The target was a DUF3892 domain-containing protein from Bacillota. Its binding site centred on a helix with exposed alanines and a methionine, bordered by strands and loops carrying both hydrophobic and charged side chains.

Target sequence: MDPNKAIIQSVHYGDGGISAVQFQDGRVVDIANAIAMTEAGLIEDVNTGKNREGQKTLRSYPDGDPSNNLSNLPRF

The binder was a nanobody, which began as: QWQLVESGGGLVQAGGSLRLSCTASGFNFDDAHMAWYRQTAGNEREWVAFIFASGEPWYAKSVKGRFTISRDNAKNTVYLQMNSLKPEDTAVYYCATFYDDEDIGDYKKYWGQGTPVTVSS

A model of the two together, with the target as the first chain:
Amino acid sequence: MDPNKAIIQSVHYGDGGISAVQFQDGRVVDIANAIAMTEAGLIEDVNTGKNREGQKTLRSYPDGDPSNNLSNLPRF
Amino acid sequence: QWQLVESGGGLVQAGGSLRLSCTASGFNFDDAHMAWYRQTAGNEREWVAFIFASGEPWYAKSVKGRFTISRDNAKNTVYLQMNSLKPEDTAVYYCATFYDDEDIGDYKKYWGQGTPVTVSS
Repeated sequence: MDPNKAIIQSVHYGDGGISAVQFQDGRVVDIANAIAMTEAGLIEDVNTGKNREGQKTLRSYPDGDPSNNLSNLPRF
Repeated sequence: QWQLVESGGGLVQAGGSLRLSCTASGFNFDDAHMAWYRQTAGNEREWVAFIFASGEPWYAKSVKGRFTISRDNAKNTVYLQMNSLKPEDTAVYYCATFYDDEDIGDYKKYWGQGTPVTVSS
């Protein structure tokens, strides 16, 4: 765990999947900004990928630990 | 042509302050996310601060409360105000930009040349 990285606490789902994330400090960013933060290396335990429609998405980092899967986080 | 030019580095005593500037050209600065990273010899660059195009800032825990990132879109410039400096803040500081390149589906990351900061004890 990198103490300088943000940690996602909960996720919001829209029509096409995750539409926003909330961090442990309470701040919320939309999915486009969360992807930008992930590409910059700012968020713990996530990576970027693409859905079947070619759109960028957040994905859980492939470490095999289900406790940090985005699908298992509380929803808001 | 994309260009990032950092300035404002130097030698300062612990507890002091410095303000770094990074002036950008060759792209639409208003739509770009900007960041500061730093690097010490033998180590990878580490993230320090990030500012969205909208102006919302994010900080590494090691600098939160001491450093402030800001942007002036009229001047195509991002700033890093560094207060309460410590010897462990000694590094070369790099400005970076992140731009979504839809053709390859990845963000482009562009770096400046760096500005050295030395904090003496």

Every verdict on binding came from a prediction about the interface, and the structures too were computed, not measured. Residues are numbered sequentially along each chain, without an antibody scheme. Each candidate was built on and compared with the template, meaning the best design up to that point.

The first candidate had proline in place of Phe52, in the binder's CDR2 loop, and tyrosine in place of Phe98, in CDR3. Phe52 had rested on the target's Val29, Asn33 and Met37, and Phe98 on its Ala40. The pair ranked far worse, and the model could not place the binder reliably. Proline may have stripped away hydrophobic cover or distorted the loop, but its effect could not be separated from the tyrosine's.

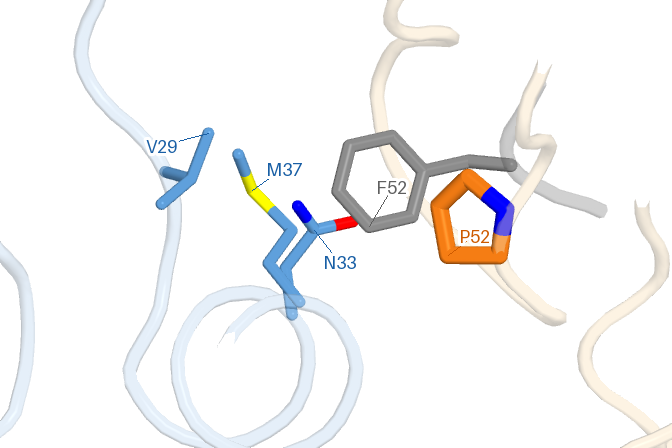
Proline in place of Phe52 near target Val29, Asn33 and Met37, with the old side chain gray, the new one orange and the target's residues blue. In every panel, a dashed line is a polar contact in that particular model; the discussion ignores those that don't recur across predictions.

Next came tyrosines in place of Phe50 and Trp58, both in CDR2. Phe50 had touched target Ala40 and Leu42, while Trp58 had spanned target Ala6, Phe23, Arg27 and Met37. This was computed to be strongly unfavorable, and no dependable complex emerged. Hydroxyl groups are costly to bury without a partner, which could have mattered at either position.

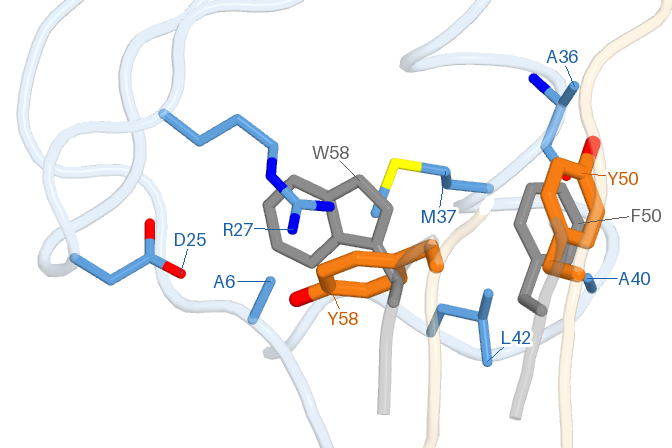
Tyrosines in place of Phe50 and Trp58, among target residues including Arg27, Met37, Ala40 and Leu42.

Another candidate combined glycine in place of CDR2's Pro57, whose backbone had hydrogen-bonded to target Arg27, with leucine in place of Phe98, the neighbor of target Ala40. It ranked about the same, so the template stood. Glycine kept the backbone bond, and leucine settled against target Ala36 and Glu39. Apparently the bond did not need proline, and another hydrophobic side chain could serve at 98, although the mutations might have offset each other.

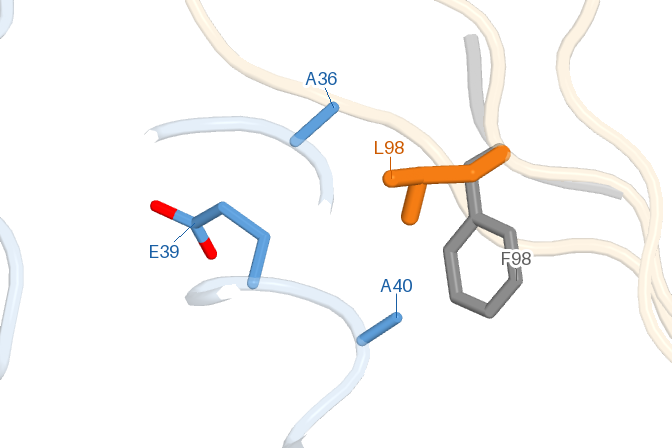
Leucine in place of Phe98, with target Ala36, Glu39 and Ala40.

Within CDR3, aspartate in place of Glu102 was paired with tryptophan in place of Gly105. Glu102 had made no lasting contact, and Gly105 had only grazed target Lys56. The mutations were predicted to stabilize the complex, and both entered the template. Trp105 lay across target Ile31, Ala32, Ile35, Gln55 and Lys56. Nearby in the binder, Ile104 gained a backbone-to-backbone hydrogen bond with that lysine, Asp106 leaned against it too, and Tyr107 reached target Ile35. The contacts suggested that the large ring anchored the loop between helix and strand, though neither mutation was tried alone.

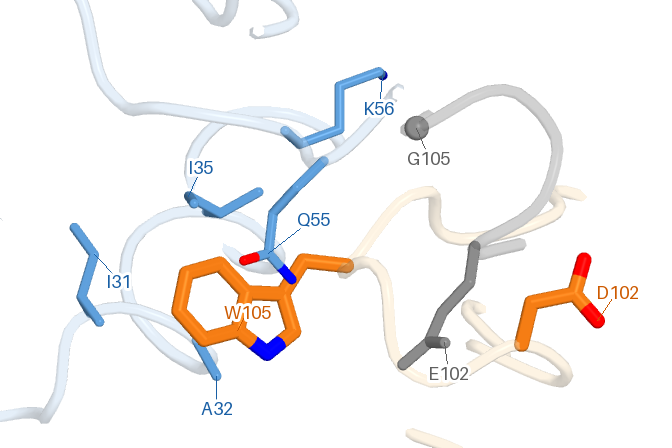
Tryptophan in place of Gly105 and aspartate in place of Glu102, with the old binder laid onto the new pose beside target Ile31, Ala32, Ile35, Gln55 and Lys56.

On this template, tyrosine in place of Phe50 was tested singly, at the ring touching target Ala40 and Leu42. By the model, the candidate was far less likely to bind. Tyrosine kept both contacts, while binder Tyr107 lost target Ile35. Those small differences hardly explained the drop; a plausible cause was a hydroxyl crowded into nonpolar surroundings.

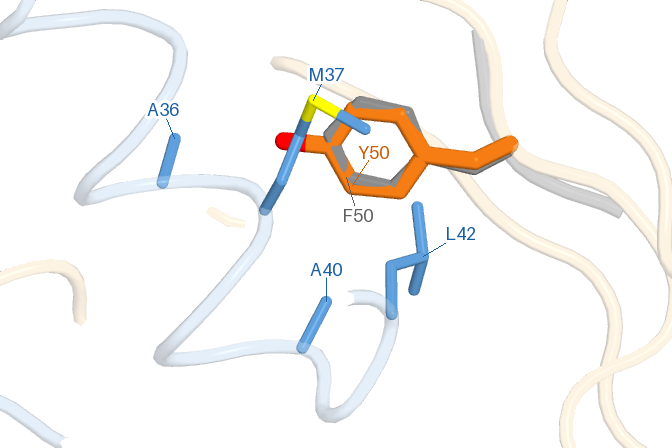
Tyrosine in place of Phe50, facing target Ala36, Met37, Ala40 and Leu42.

Phenylalanine in place of Trp58 changed the residue that now covered target Phe23, Arg27 and Met37. It ranked worse. The smaller ring retained those neighbors and even added target Val29, so the loss was not one of partners. Tryptophan's broader face may simply have fitted the patch more fully.

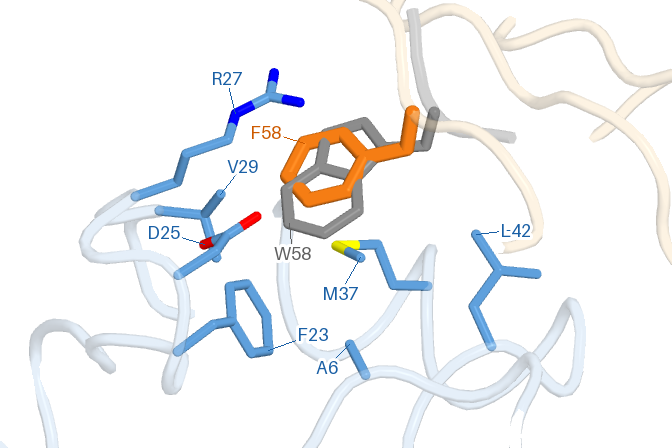
Phenylalanine in place of Trp58, with target residues including Phe23, Arg27, Val29 and Met37.

Isoleucine in place of Phe50 put a branched side chain where the ring had met target Ala40 and Leu42. This was predicted to diminish binding sharply. Isoleucine reached only Leu42, and binder Phe52 came away from target Val29. Hydrophobicity alone seemed insufficient without the reach and flat shape of the ring.

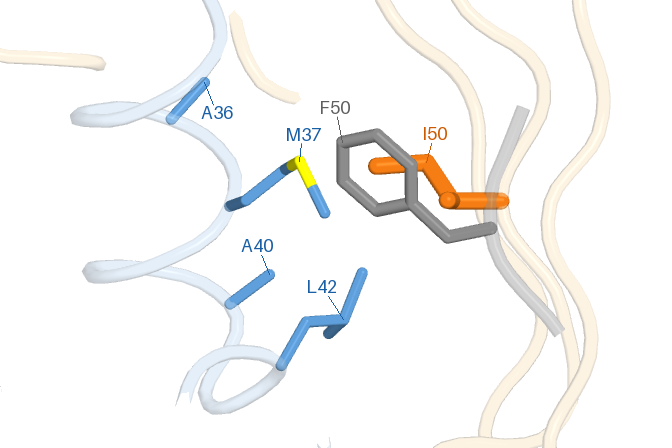
Isoleucine in place of Phe50, beside target Ala36, Met37, Ala40 and Leu42.

The following candidate carried lysine in place of Tyr107 in CDR3. The tyrosine had hydrogen-bonded to the backbone of target Ala32 and lain against target Ile35 and Ala36. The mutation was computed to be unfavorable. Lysine touched target Glu39 instead, binder Ile104 lost its backbone bond, and binder Trp105 left target Ile31 and Ala32. The tyrosine had probably helped seat the whole loop against the helix.

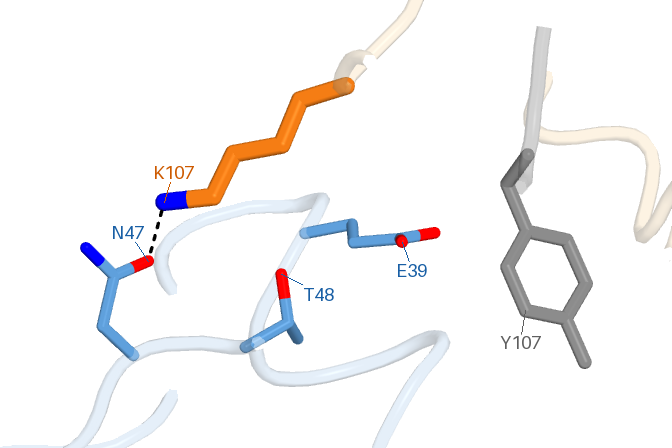
Lysine in place of Tyr107, with the old binder laid onto the new pose near target Glu39, Asn47 and Thr48.

Lysine in place of His33, in CDR1, came together with glycine in place of Glu56, in CDR2. His33 had brushed target Asn33 and Ala36, and Glu56 had just reached target Arg27. The candidate ranked far worse and had no trustworthy docked arrangement. Such faint contacts did not explain this. Added positive charge or a looser CDR2 might have contributed.

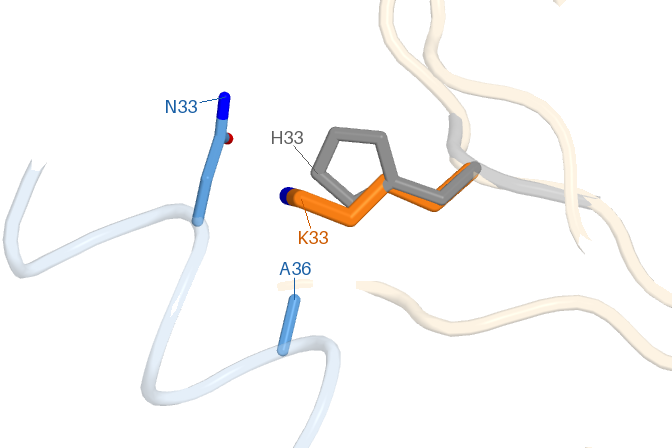
Lysine in place of His33, with the variant laid onto the earlier design's pose near target Asn33 and Ala36.

Histidine in place of Phe98 exchanged the ring resting on target Ala40. It was predicted to destabilize the complex. Histidine only skimmed target Glu39, and again the binder lost the Ile104 backbone bond and Trp105's contacts with target Ile31 and Ala32. Given the earlier tolerance of leucine, this position seemed to value hydrophobicity more than a ring.

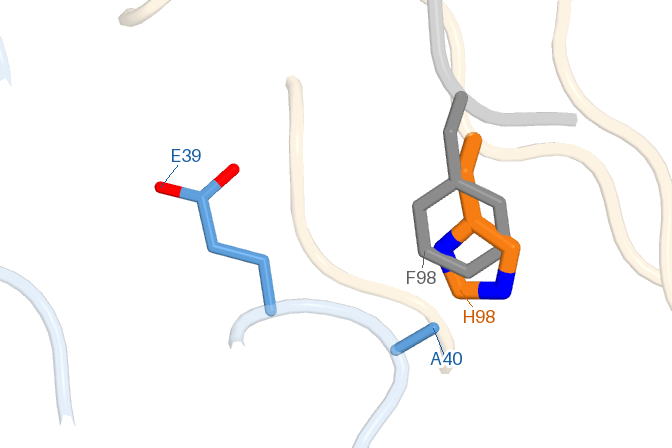
Histidine in place of Phe98, next to target Glu39 and Ala40.

Aspartate in place of Trp58 was then combined with arginine in place of Phe98. The tryptophan had covered target Phe23, Arg27 and Met37, and the phenylalanine target Ala40. The model judged this candidate much less likely to bind and found no convincing placement for it. Charged groups probably suited these largely nonpolar patches poorly, though the blame could not be divided.

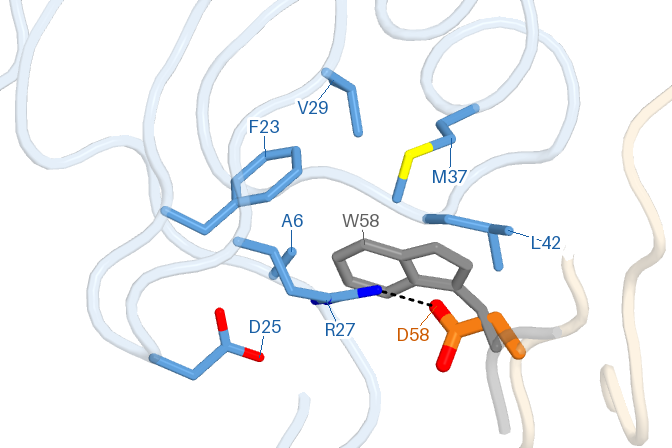
Aspartate in place of Trp58, amid target residues including Phe23, Asp25, Arg27 and Met37.

Serine in place of Phe52 altered the side chain lying on target Val29, Asn33 and Met37. The result was computed to be highly unfavorable, with the binder's position left uncertain. A small polar residue presumably could not cover the methionine and its neighbors as the ring had.

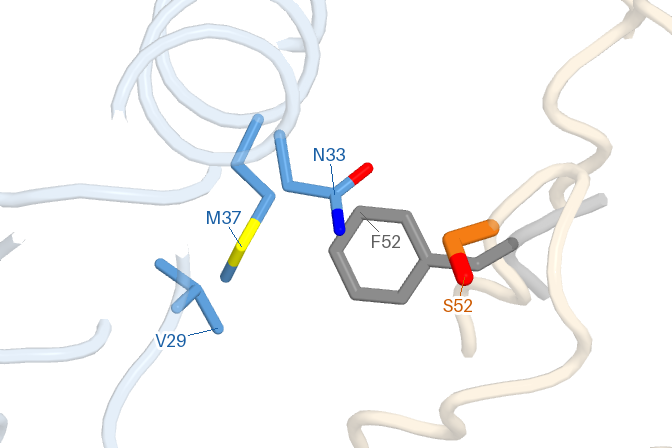
Serine in place of Phe52, with target Val29, Asn33 and Met37.

A further candidate had tryptophan in place of Phe50 and phenylalanine in place of Trp105. Phe50 had contacted target Ala40 and Leu42, and Trp105 target Ile31, Ala32, Ile35, Gln55 and Lys56. It ranked worse. Trp50 added target Ala36 and Met37, but Phe105 gave up Ile31 and Gln55, and binder Tyr107 lost Ile35. Either crowding at 50 or reduced coverage at 105 could have been responsible.

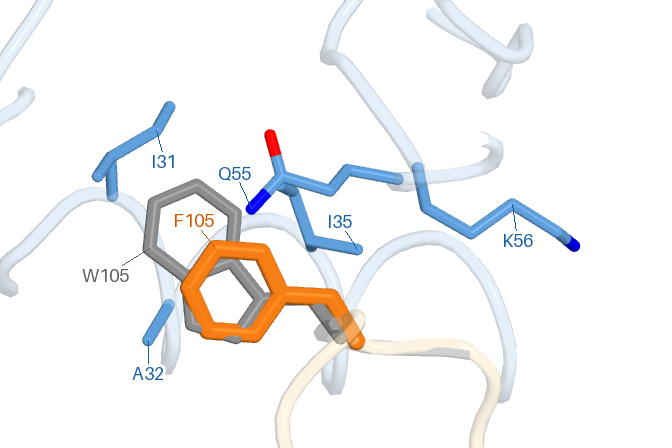
Phenylalanine in place of Trp105, with target Ile31, Ala32, Ile35, Gln55 and Lys56.

Tyrosine in place of Asp100 came next, in CDR3. The aspartate had formed a salt bridge with target Lys56 in the starting design but had no steady partner in the template. The mutation was predicted to boost binding and was carried forward. Tyr100 itself only brushed Lys56, yet the binder's His33, Phe98 and Trp105 gained contacts with target Ala36, Glu39 and Glu53, respectively. The Ile104 backbone bond disappeared, as did Trp105's contacts with target Ile31 and Ala32, so these were evidently dispensable here. The tyrosine probably acted indirectly, by reshaping CDR3.

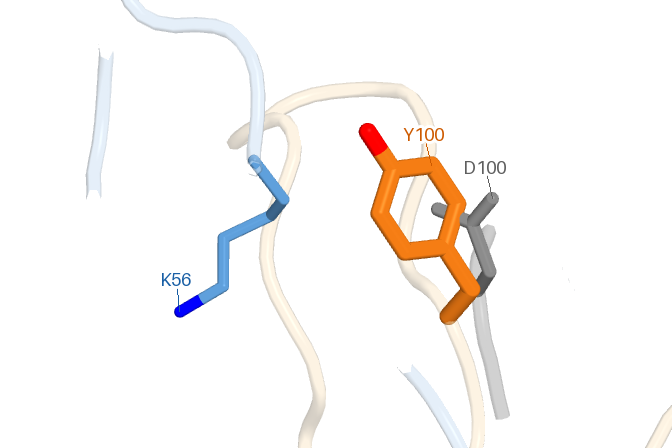
Tyrosine in place of Asp100, near target Lys56.

Phenylalanine in place of Trp58 was tried on the updated template, where the tryptophan still lay over target Phe23, Arg27 and Met37. Once more it was predicted to diminish binding. The ring kept those contacts and added target Val29, and binder Lys64 no longer sat near the like-charged Arg27. Even that relief apparently failed to repay the loss of the larger ring.

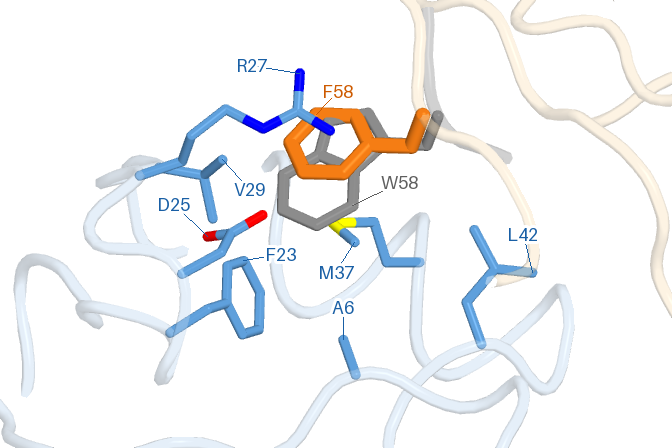
Phenylalanine in place of Trp58, surrounded by target residues including Phe23, Arg27, Val29 and Met37.

Alanine in place of Tyr100 changed a residue in only glancing contact with target Lys56. This candidate ranked far worse. Alanine had no steady partner, and the binder's Phe98 and Trp105 lost target Glu39 and Glu53. New contacts from binder Phe50, Lys61 and Trp105 to target Met37, Pro3 and Ala32, respectively, did not compensate, nor did separating binder Lys64 from target Arg27. This supported the idea that tyrosine's bulk held CDR3 in a useful shape.

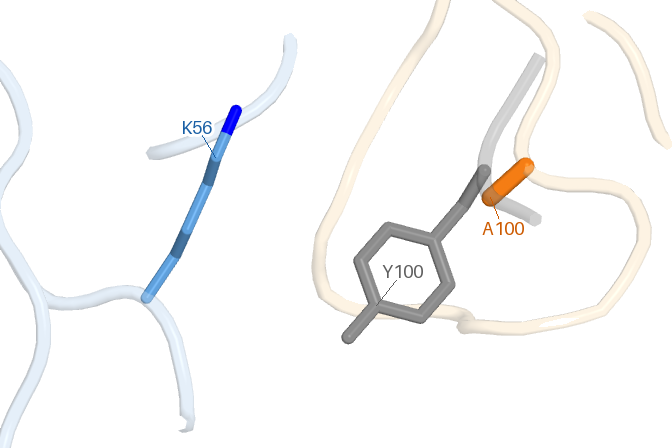
Alanine in place of Tyr100, beside target Lys56.

Asparagine in place of Phe52 replaced the ring that now touched target Asn33 and Met37. It was predicted to destabilize the complex greatly. Asparagine scarcely reached Asn33. Elsewhere, binder Glu56 formed a salt bridge with target Arg27 as binder Lys64 drew away, and binder Phe50 and Tyr107 gained target Met37 and Ile35. As with serine, the likely cost was lost hydrophobic cover, which these gains did not offset.

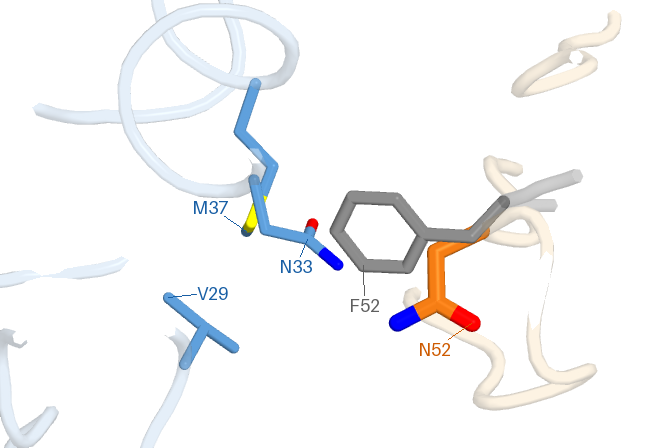
Asparagine in place of Phe52, facing target Val29, Asn33 and Met37.

The best design overall carried tyrosine in place of Asp100, aspartate in place of Glu102 and tryptophan in place of Gly105. It ranked far better than the start, although its predicted interface was only moderately confident.

Final sequence: QWQLVESGGGLVQAGGSLRLSCTASGFNFDDAHMAWYRQTAGNEREWVAFIFASGEPWYAKSVKGRFTISRDNAKNTVYLQMNSLKPEDTAVYYCATFYYDDDIWDYKKYWGQGTPVTVSS

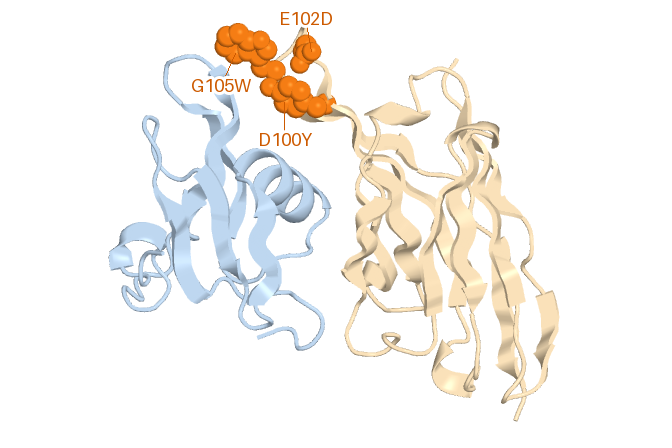
The whole final complex, with the target pale blue, the binder pale orange and the side chains that differ from the start shown as orange spheres.

Against this target, the predictions favored an aromatic CDR2: Phe50 over target Ala40 and Leu42, Phe52 over target Asn33 and Met37, and Trp58 over target Phe23, Arg27 and Met37. In CDR3 they favored a hydrophobic residue at 98, tyrosine at 100, probably to shape the loop, and tyrosine at 107 against the helix. Tryptophan at 105, introduced alongside Asp102, ended up covering target Glu53, Gly54 and Gln55.

Polar contacts ringed this core in the final model, though they were never tested by mutation. Binder Tyr37 hydrogen-bonded to the backbone of target Ala40, and the backbones of binder Lys61 and Ser62 bonded to target Asn4. Salt bridges joined binder Asp106 to target Lys50 and Lys56, and binder Lys109 to target Glu39. The predictions argued against shrinking the CDR2 rings or Tyr100, adding a hydroxyl at 50, and trading the rings at 52, 98 or 107 for more polar or charged side chains.